# Design review of an antibody Fv against ribosomal protein L23

Target, 50S ribosomal protein L23 from the PVC group of bacteria: MKDDVDRQYTLRVDVRANKHQIRQAVEELFPKVKVASVNTSRMNGKTKRARTRVAGRTSDWKKAVITLKEGEIELL

Starting Fv: VH: QVQLQESGPGLVKPSQTLSLTCSFSGFSFQYVFQLIGWIRQPSGKGLEWLAYILPHGYTAYNPSLKSRLTISKDTSKNQVSLKITSVTAADTAVYFCARTKNLSFAYWGQGTLVTVSS VL: DIQMTQSTSSLSASVGDRVTITCRASQRISDIFAWYQQKPGKAVKLLIYYVSYLESGVPSRFSGSGSGTDYTLTISSLQQEDFATYFCQQFSYGLYTFGQGTKLEIK

Predicted complex (target, then binder):
Amino acid sequence: MKDDVDRQYTLRVDVRANKHQIRQAVEELFPKVKVASVNTSRMNGKTKRARTRVAGRTSDWKKAVITLKEGEIELL
Amino acid sequence: QVQLQESGPGLVKPSQTLSLTCSFSGFSFQYVFQLIGWIRQPSGKGLEWLAYILPHGYTAYNPSLKSRLTISKDTSKNQVSLKITSVTAADTAVYFCARTKNLSFAYWGQGTLVTVSS
Amino acid sequence: DIQMTQSTSSLSASVGDRVTITCRASQRISDIFAWYQQKPGKAVKLLIYYVSYLESGVPSRFSGSGSGTDYTLTISSLQQEDFATYFCQQFSYGLYTFGQGTKLEIK
Repeated sequence: MKDDVDRQYTLRVDVRANKHQIRQAVEELFPKVKVASVNTSRMNGKTKRARTRVAGRTSDWKKAVITLKEGEIELL
Repeated sequence: QVQLQESGPGLVKPSQTLSLTCSFSGFSFQYVFQLIGWIRQPSGKGLEWLAYILPHGYTAYNPSLKSRLTISKDTSKNQVSLKITSVTAADTAVYFCARTKNLSFAYWGQGTLVTVSS
Repeated sequence: DIQMTQSTSSLSASVGDRVTITCRASQRISDIFAWYQQKPGKAVKLLIYYVSYLESGVPSRFSGSGSGTDYTLTISSLQQEDFATYFCQQFSYGLYTFGQGTKLEIK
């Protein structure tokens, strides 16, 4: 029975970022890291509460789940 | 609204340590692509990147200045600090703090002038 | 150890002109490349990120392009408010480098 899971990290990124840009950003920020895969989902912004009839909304964003094949992201 | 504001001593004598503080608001400093960094600009000259810090404490420094620089954070105060040791006249500049979006500096403070003079 | 060179330090142009500002890297760099505008007495402003993406609130007359070592910022029809200094910036191997700047002067 194998209990290990690939190292995965969830990132919030710009909705316009594609998977290649996200991979590049991770590997440039953490030079010892190599990315195996990037999975993305577009996420809706949150609706702000308001006293008026006009409600605000926070910006949409992209969820990126990064799976590493080399290295780890040091969080210390 | 994302806001950053620098504070510093204004005047520092040569050989002393320059200490700068960036106070920020309008975001949670918790996402990996939200770096807070320091950039300086000597009068009439270009921009020079000095350092950045990630929310979890990872730091990086301009290699030409690394031995003199220390960047740190106090998340409870929404502050990031920079120290520059052994200053000379060459360290006279306007100092900016800035926060990235997708690793580009999207939000800048107004800058604070630091003069190194005896 | 990447250097970014803006070969033109000062450029004069008239309102309505098409202006191109160039930036050359000393080696191939990542697509994490940006252009900034600095006006006297104003905060530095991000214009372009990821080589060609227009930052929110930036007029569409600004555009960016390039790859490898050669990058350009283009203003398709220069306006009086575009008088400023323009800086390029790269990010590779965990390190930022800015170009020296190009001051755009209105004739």

The site comprised a target helix running through Gln21, Ala25, Glu28 and Leu29, the strand from Leu11 to Val13, and loops bearing Asp14, Arg16, Phe30 and Leu75. Binder residues are marked HC (heavy chain) or LC (light chain) and numbered sequentially along each chain; unmarked residues are the target's. All structures and binding effects were model predictions, and experiments might show something different.

1. LC S30W and LC F91I changed a CDR-L1 serine lying against Gln24 and Glu28 and a CDR-L3 phenylalanine touching Glu28 and Leu29. On a quick pass, the pair was predicted to hurt binding. The model could not place the complex reliably, so no contacts were available to explain the result.

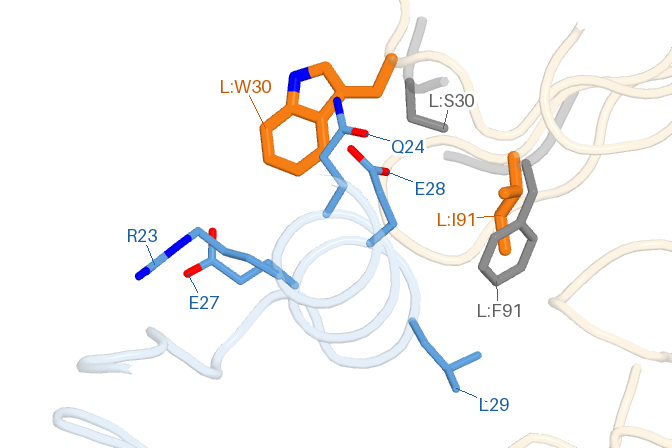
LC S30W and LC F91I are shown near Gln24, Glu28 and Leu29, with old side chains gray, new ones orange and target residues blue. Dashes in these pictures mark polar contacts in a single prediction; some don't hold up in repeat predictions, and the text doesn't count them.

2. HC F33Y altered a CDR-H1 ring set among Leu11, Val13, Ala25, Val26 and Leu29. With it came LC Y49F, LC Y50A and LC L54T, at residues that had respectively hydrogen-bonded to Asp14, touched Gln21 and made a backbone hydrogen bond to Arg16. Under these mutations, predicted affinity moved downward. No dependable pose emerged, and a hydroxyl entering a nonpolar patch was only one possible cause.

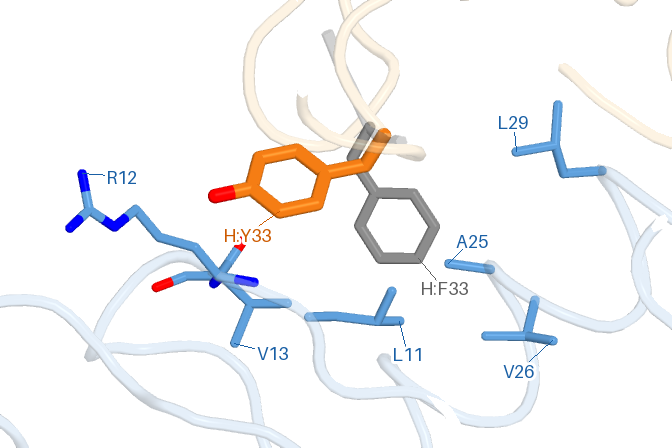
HC F33Y is laid onto the earlier design's pose among Leu11, Val13, Ala25, Val26 and Leu29.

3. HC V32E put an acid where valine had met Leu11 and Phe30, and LC D31K reversed a charge beside Gln24. If tested, this design was expected to come out level with the running best, and it was not kept. The glutamate retained only Leu11, while the lysine preserved a backbone hydrogen bond to Gln24, which presumably depended little on the side chain.

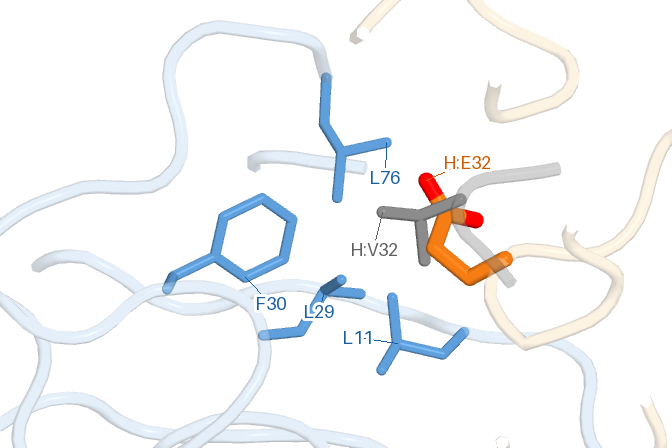
HC V32E is shown with Leu11, Leu29, Phe30 and Leu76.

4. LC V51T changed a CDR-L2 residue with no lasting target contact, and LC Y93N a CDR-L3 residue whose backbone bonded to Glu28. Against the running best, the pair was predicted to give a better binder, and both were carried forward. LC Asn93 kept the bond and added contact with Pro31, while LC Thr51 stayed off the target. The smaller asparagine may have fitted better at the helix end, though an indirect effect of the threonine remained possible.

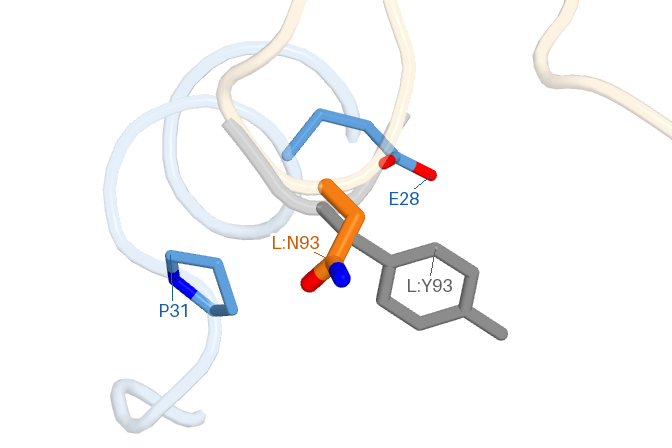
LC Y93N is shown beside Glu28 and Pro31.

5. HC K101R replaced a CDR-H3 lysine that grazed Asp14, and LC F91V shrank the side chain covering Glu28 and Leu29. In the model, this seemed to hurt binding. The arginine found no steady partner, and the valine lost Leu29 and hardly reached Glu28. Together with design 1, this suggested that a branched aliphatic residue could not stand in for the ring, although neither design isolated that change.

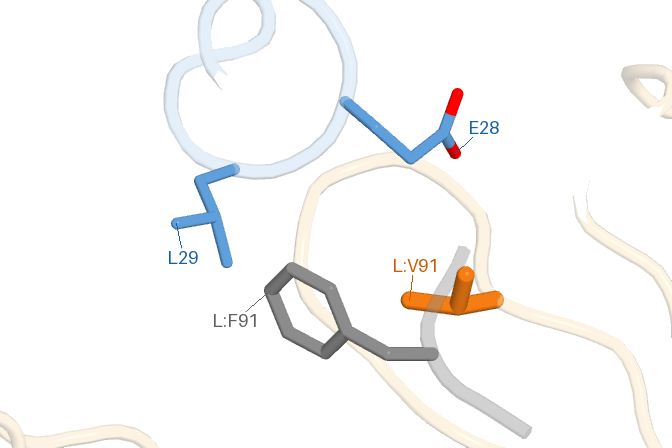
LC F91V is shown with Glu28 and Leu29.

6. HC V32F enlarged the valine on Leu11 and Phe30, and HC N102L replaced a CDR-H3 asparagine bonded to the Asp14 backbone. Computed affinity moved upward, making this the running best. HC Phe32 extended to Ile73 and Leu76 and formed a main-chain hydrogen bond with Arg12. HC Leu102 settled against Ala17 and Gln21, and LC Glu55 gained a salt bridge to Arg16. Burial of more nonpolar surface probably helped, through either mutation or both.

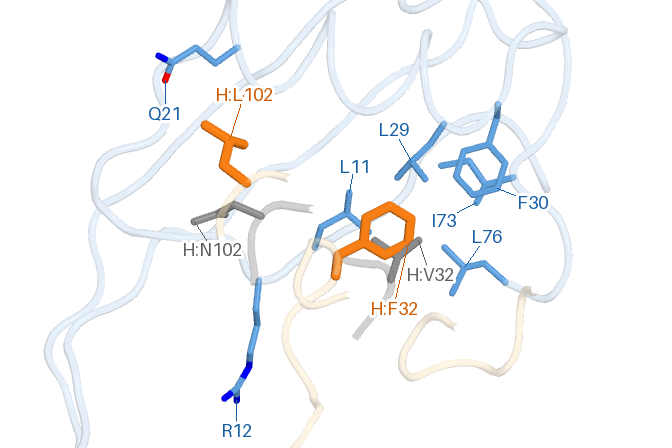
HC V32F and HC N102L are shown with Leu11, Arg12, Gln21, Phe30, Ile73 and Leu76.

7. HC Y52A and HC Y58S removed CDR-H2 rings, the first resting on Leu29 and the second on Phe30 and Glu74. In a test, the design was expected to fall behind the running best. The alanine lost contact, the serine only brushed Glu74, and the Arg16 salt bridge disappeared. Such short side chains likely left Leu29 and Phe30 less well covered.

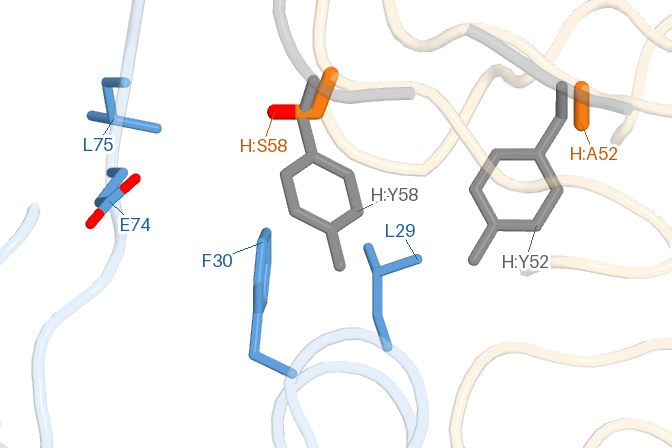
HC Y52A and HC Y58S are shown with Leu29, Phe30, Glu74 and Leu75.

8. HC F32V took back the ring spanning Leu11, Phe30, Ile73 and Leu76, while LC N93R changed a residue bonded through its backbone to Glu28. Binding was predicted to be about unchanged, and the running best stood. The valine held Leu11 and Phe30, and the arginine kept the bond. HC Phe33 regained Leu11 and HC Leu54 regained Phe30, so neighbors may have made up for the ring, or the arginine may have offset its loss.

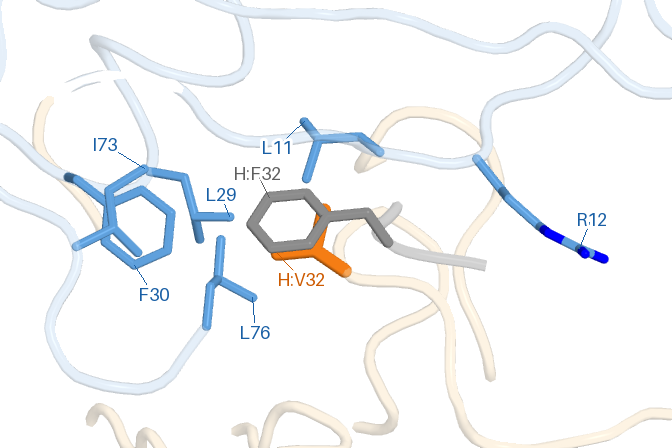
HC F32V is shown with Leu11, Arg12, Phe30, Ile73 and Leu76.

9. HC Q34D changed a residue with no regular target contact, and HC K101S removed a positive charge lying against Arg16. At first look, the prediction was roughly binding-neutral, and neither mutation was kept. The aspartate remained off the target, and the serine skimmed Asp14 and Arg16. Any relief of repulsion may have been canceled by losses elsewhere, including the HC Leu102 contact with Gln21.

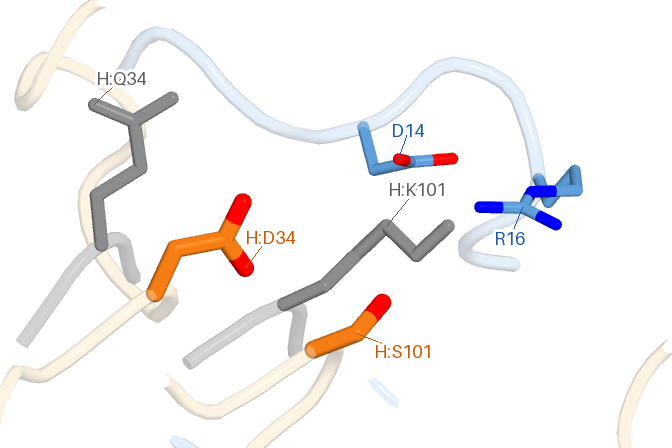
HC Q34D and HC K101S are shown with Asp14 and Arg16.

10. HC F33Y added a hydroxyl to the ring on Val13, Ala25, Val26 and Leu29, and LC S30K lengthened a residue touching Glu28. Under this pair, modelled affinity fell sharply. The tyrosine left the helix and bonded to the Asp14 backbone, while the lysine formed a salt bridge with Glu28. The nonpolar patch probably could not satisfy a buried hydroxyl, a reading consistent with design 2, though the tyrosine was never tried alone.

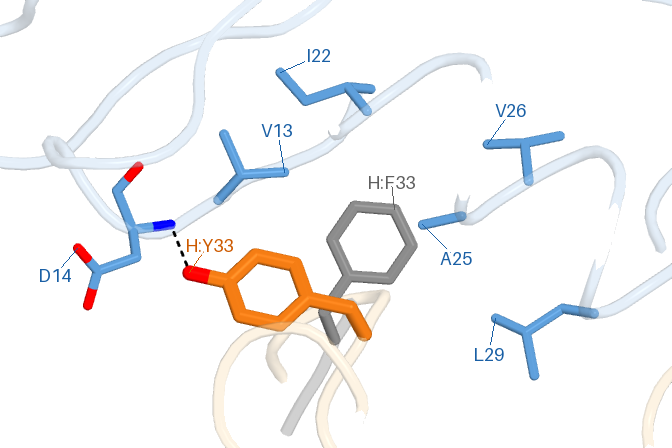
HC F33Y is shown with Val13, Asp14, Ala25, Val26 and Leu29.

11. HC L54N and HC Y58K replaced a leucine on Leu29 and a tyrosine on Phe30 and Glu74. HC K101N removed the charge beside Arg16, and LC S92T changed a serine just reaching Glu28. If tested, the set was expected to come out ahead, and it became the running best. HC Lys58 lay against Leu29 and Phe30, presumably using its hydrocarbon stem, as HC Asn54 lost contact. HC Asn101 and LC Thr92 made only glancing contacts, while HC Tyr31 gained Val13 and Asp14. Repacking may have helped, since removing the same charge in design 9 had brought no net gain.

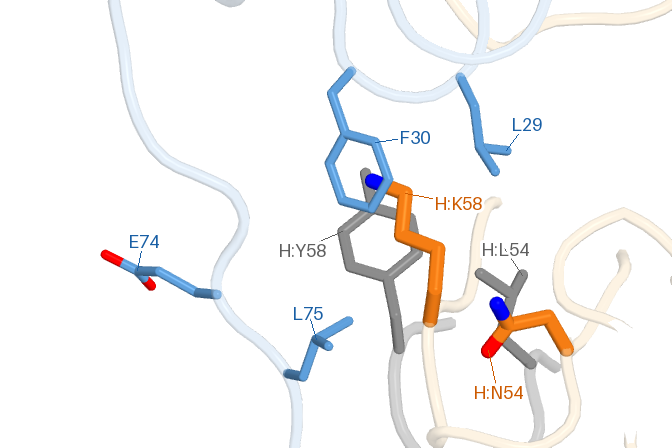
HC Y58K and HC L54N are shown with Leu29, Phe30, Glu74 and Leu75.

12. HC Y31G removed a ring touching Arg12, Val13, Asp14 and Trp61, and HC H56Y changed a histidine contacting Leu75 and Leu76. They came with HC N101T near Arg16 and LC N93K at Glu28 and Pro31. Against the running best, the design was predicted to bind about equally, and it was set aside. The glycine gave up nearly all contact, the tyrosine kept only Leu75, the threonine met Asp14, and the lysine retained both partners. The contacts did not explain why the losses cost so little.

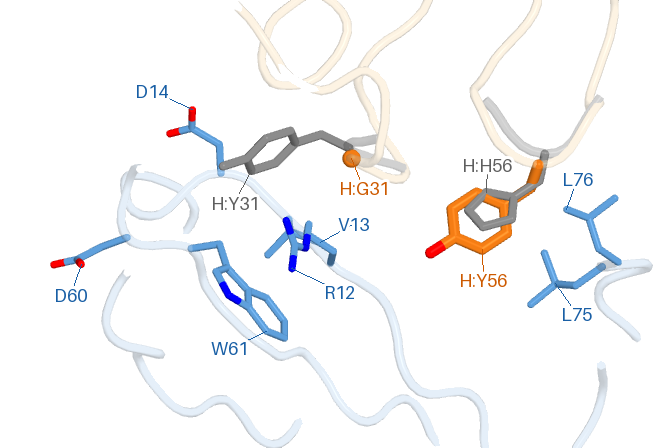
HC Y31G and HC H56Y are shown with Arg12, Val13, Asp14, Trp61, Leu75 and Leu76.

13. HC F32L replaced the ring on Leu11, Leu29, Phe30 and Leu75, and HC Y52D the ring on Leu29. HC G57R and LC S30G changed residues bordering Leu76 and Glu28, respectively. On a quick reading of the prediction, the set hurt binding. HC Leu32 kept Leu11 and Phe30 but lost the main-chain bond to Arg12, and the other new residues made no persistent contact. Thinner packing around Leu29 was a plausible cause.

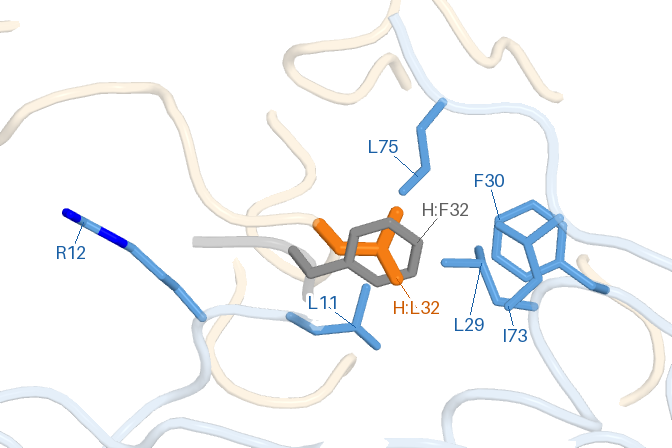
HC F32L is shown with Leu11, Arg12, Leu29, Phe30 and Leu75.

14. HC Y52W enlarged the ring on Leu29, and HC N101T replaced the asparagine grazing Arg16. With these mutations, predicted affinity moved downward. The tryptophan still touched Leu29 and the threonine reached Asp14, but HC Lys58 lost Leu29 and HC Gln30 lost Arg12. Because the threonine had appeared in the neutral design 12, crowding by the indole seemed the likelier cause.

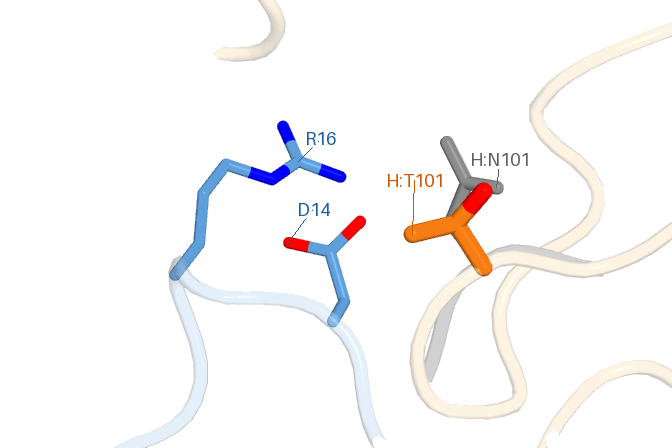
HC N101T is shown with Asp14 and Arg16.

15. HC Y31H changed the ring on Arg12, Val13, Asp14 and Trp61, and LC N93D the asparagine at Glu28 and Pro31. The design was expected to test about level with the running best, which was retained. The histidine lost Asp14 and Trp61 but bonded to the Val13 backbone, perhaps an even trade. The aspartate kept its backbone bond to Glu28 despite their like charges.

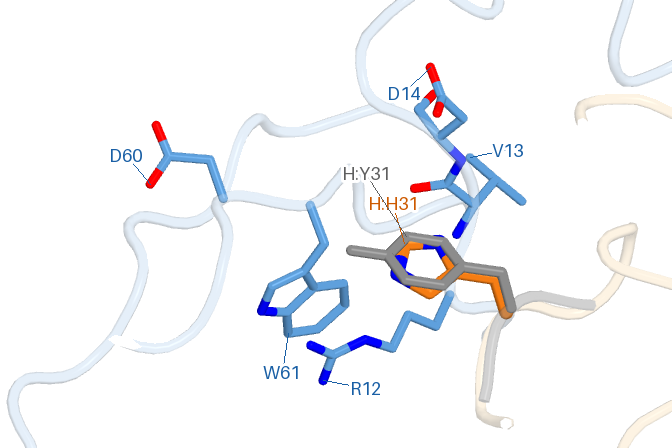
HC Y31H is shown with Arg12, Val13, Asp14 and Trp61.

16. HC K58Y and HC L102N restored starting residues in place of the lysine on Leu29 and Phe30 and the leucine on Ala17 and Gln21. Against the running best, they were predicted to leave a poorer binder. The tyrosine gave up Leu29 and bonded to the backbones of Glu74 and Leu75, the asparagine made only faint contacts, and the Arg16 salt bridge was lost. The added hydrogen bonds apparently did not repay those losses.

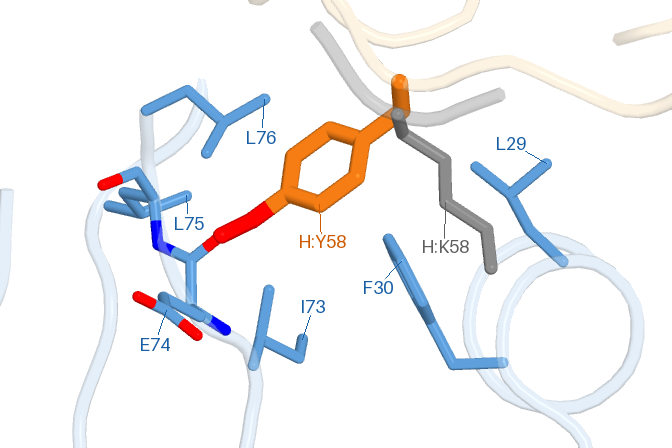
HC K58Y is shown with Leu29, Phe30, Glu74 and Leu75.

Design 11 was the best overall, with a confidently modelled interface and far better predicted binding than the start. It carried HC V32F, HC L54N, HC Y58K, HC K101N, HC N102L, LC V51T, LC S92T and LC Y93N.

Final Fv: VH: QVQLQESGPGLVKPSQTLSLTCSFSGFSFQYFFQLIGWIRQPSGKGLEWLAYINPHGKTAYNPSLKSRLTISKDTSKNQVSLKITSVTAADTAVYFCARTNLLSFAYWGQGTLVTVSS VL: DIQMTQSTSSLSASVGDRVTITCRASQRISDIFAWYQQKPGKAVKLLIYYTSYLESGVPSRFSGSGSGTDYTLTISSLQQEDFATYFCQQFTNGLYTFGQGTKLEIK

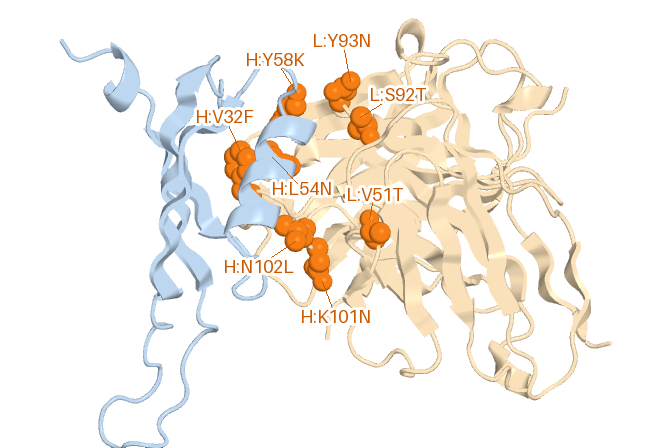
The final complex is shown with the target pale blue, the binder pale orange and side chains that differ from the start as orange spheres.

The predictions favored broad nonpolar coverage of the target's helix and neighboring strand. HC Phe33 sat at the center, on Val13, Ile22, Ala25, Val26 and Leu29, with the aromatic HC Tyr52 and LC Phe91 also meeting Leu29. The improved designs added HC Leu102 on Ala17 and Gln21, the long HC Lys58 on Leu29 and Phe30, and HC Phe32 on Leu11 and Phe30, although valine served about as well there in one pairing. Polar support came from LC Glu55 opposite Arg16 and from CDR-L3 backbone bonds to Glu28. HC positions 31 and 101 and LC position 93 accepted varied side chains.

Every mutation was made alongside others, so single-position preferences remained inferences. Within that limit, the predictions favored avoiding a hydroxyl on HC Phe33, smaller aliphatic residues in place of LC Phe91, and small, acidic or bulkier replacements for HC Tyr52.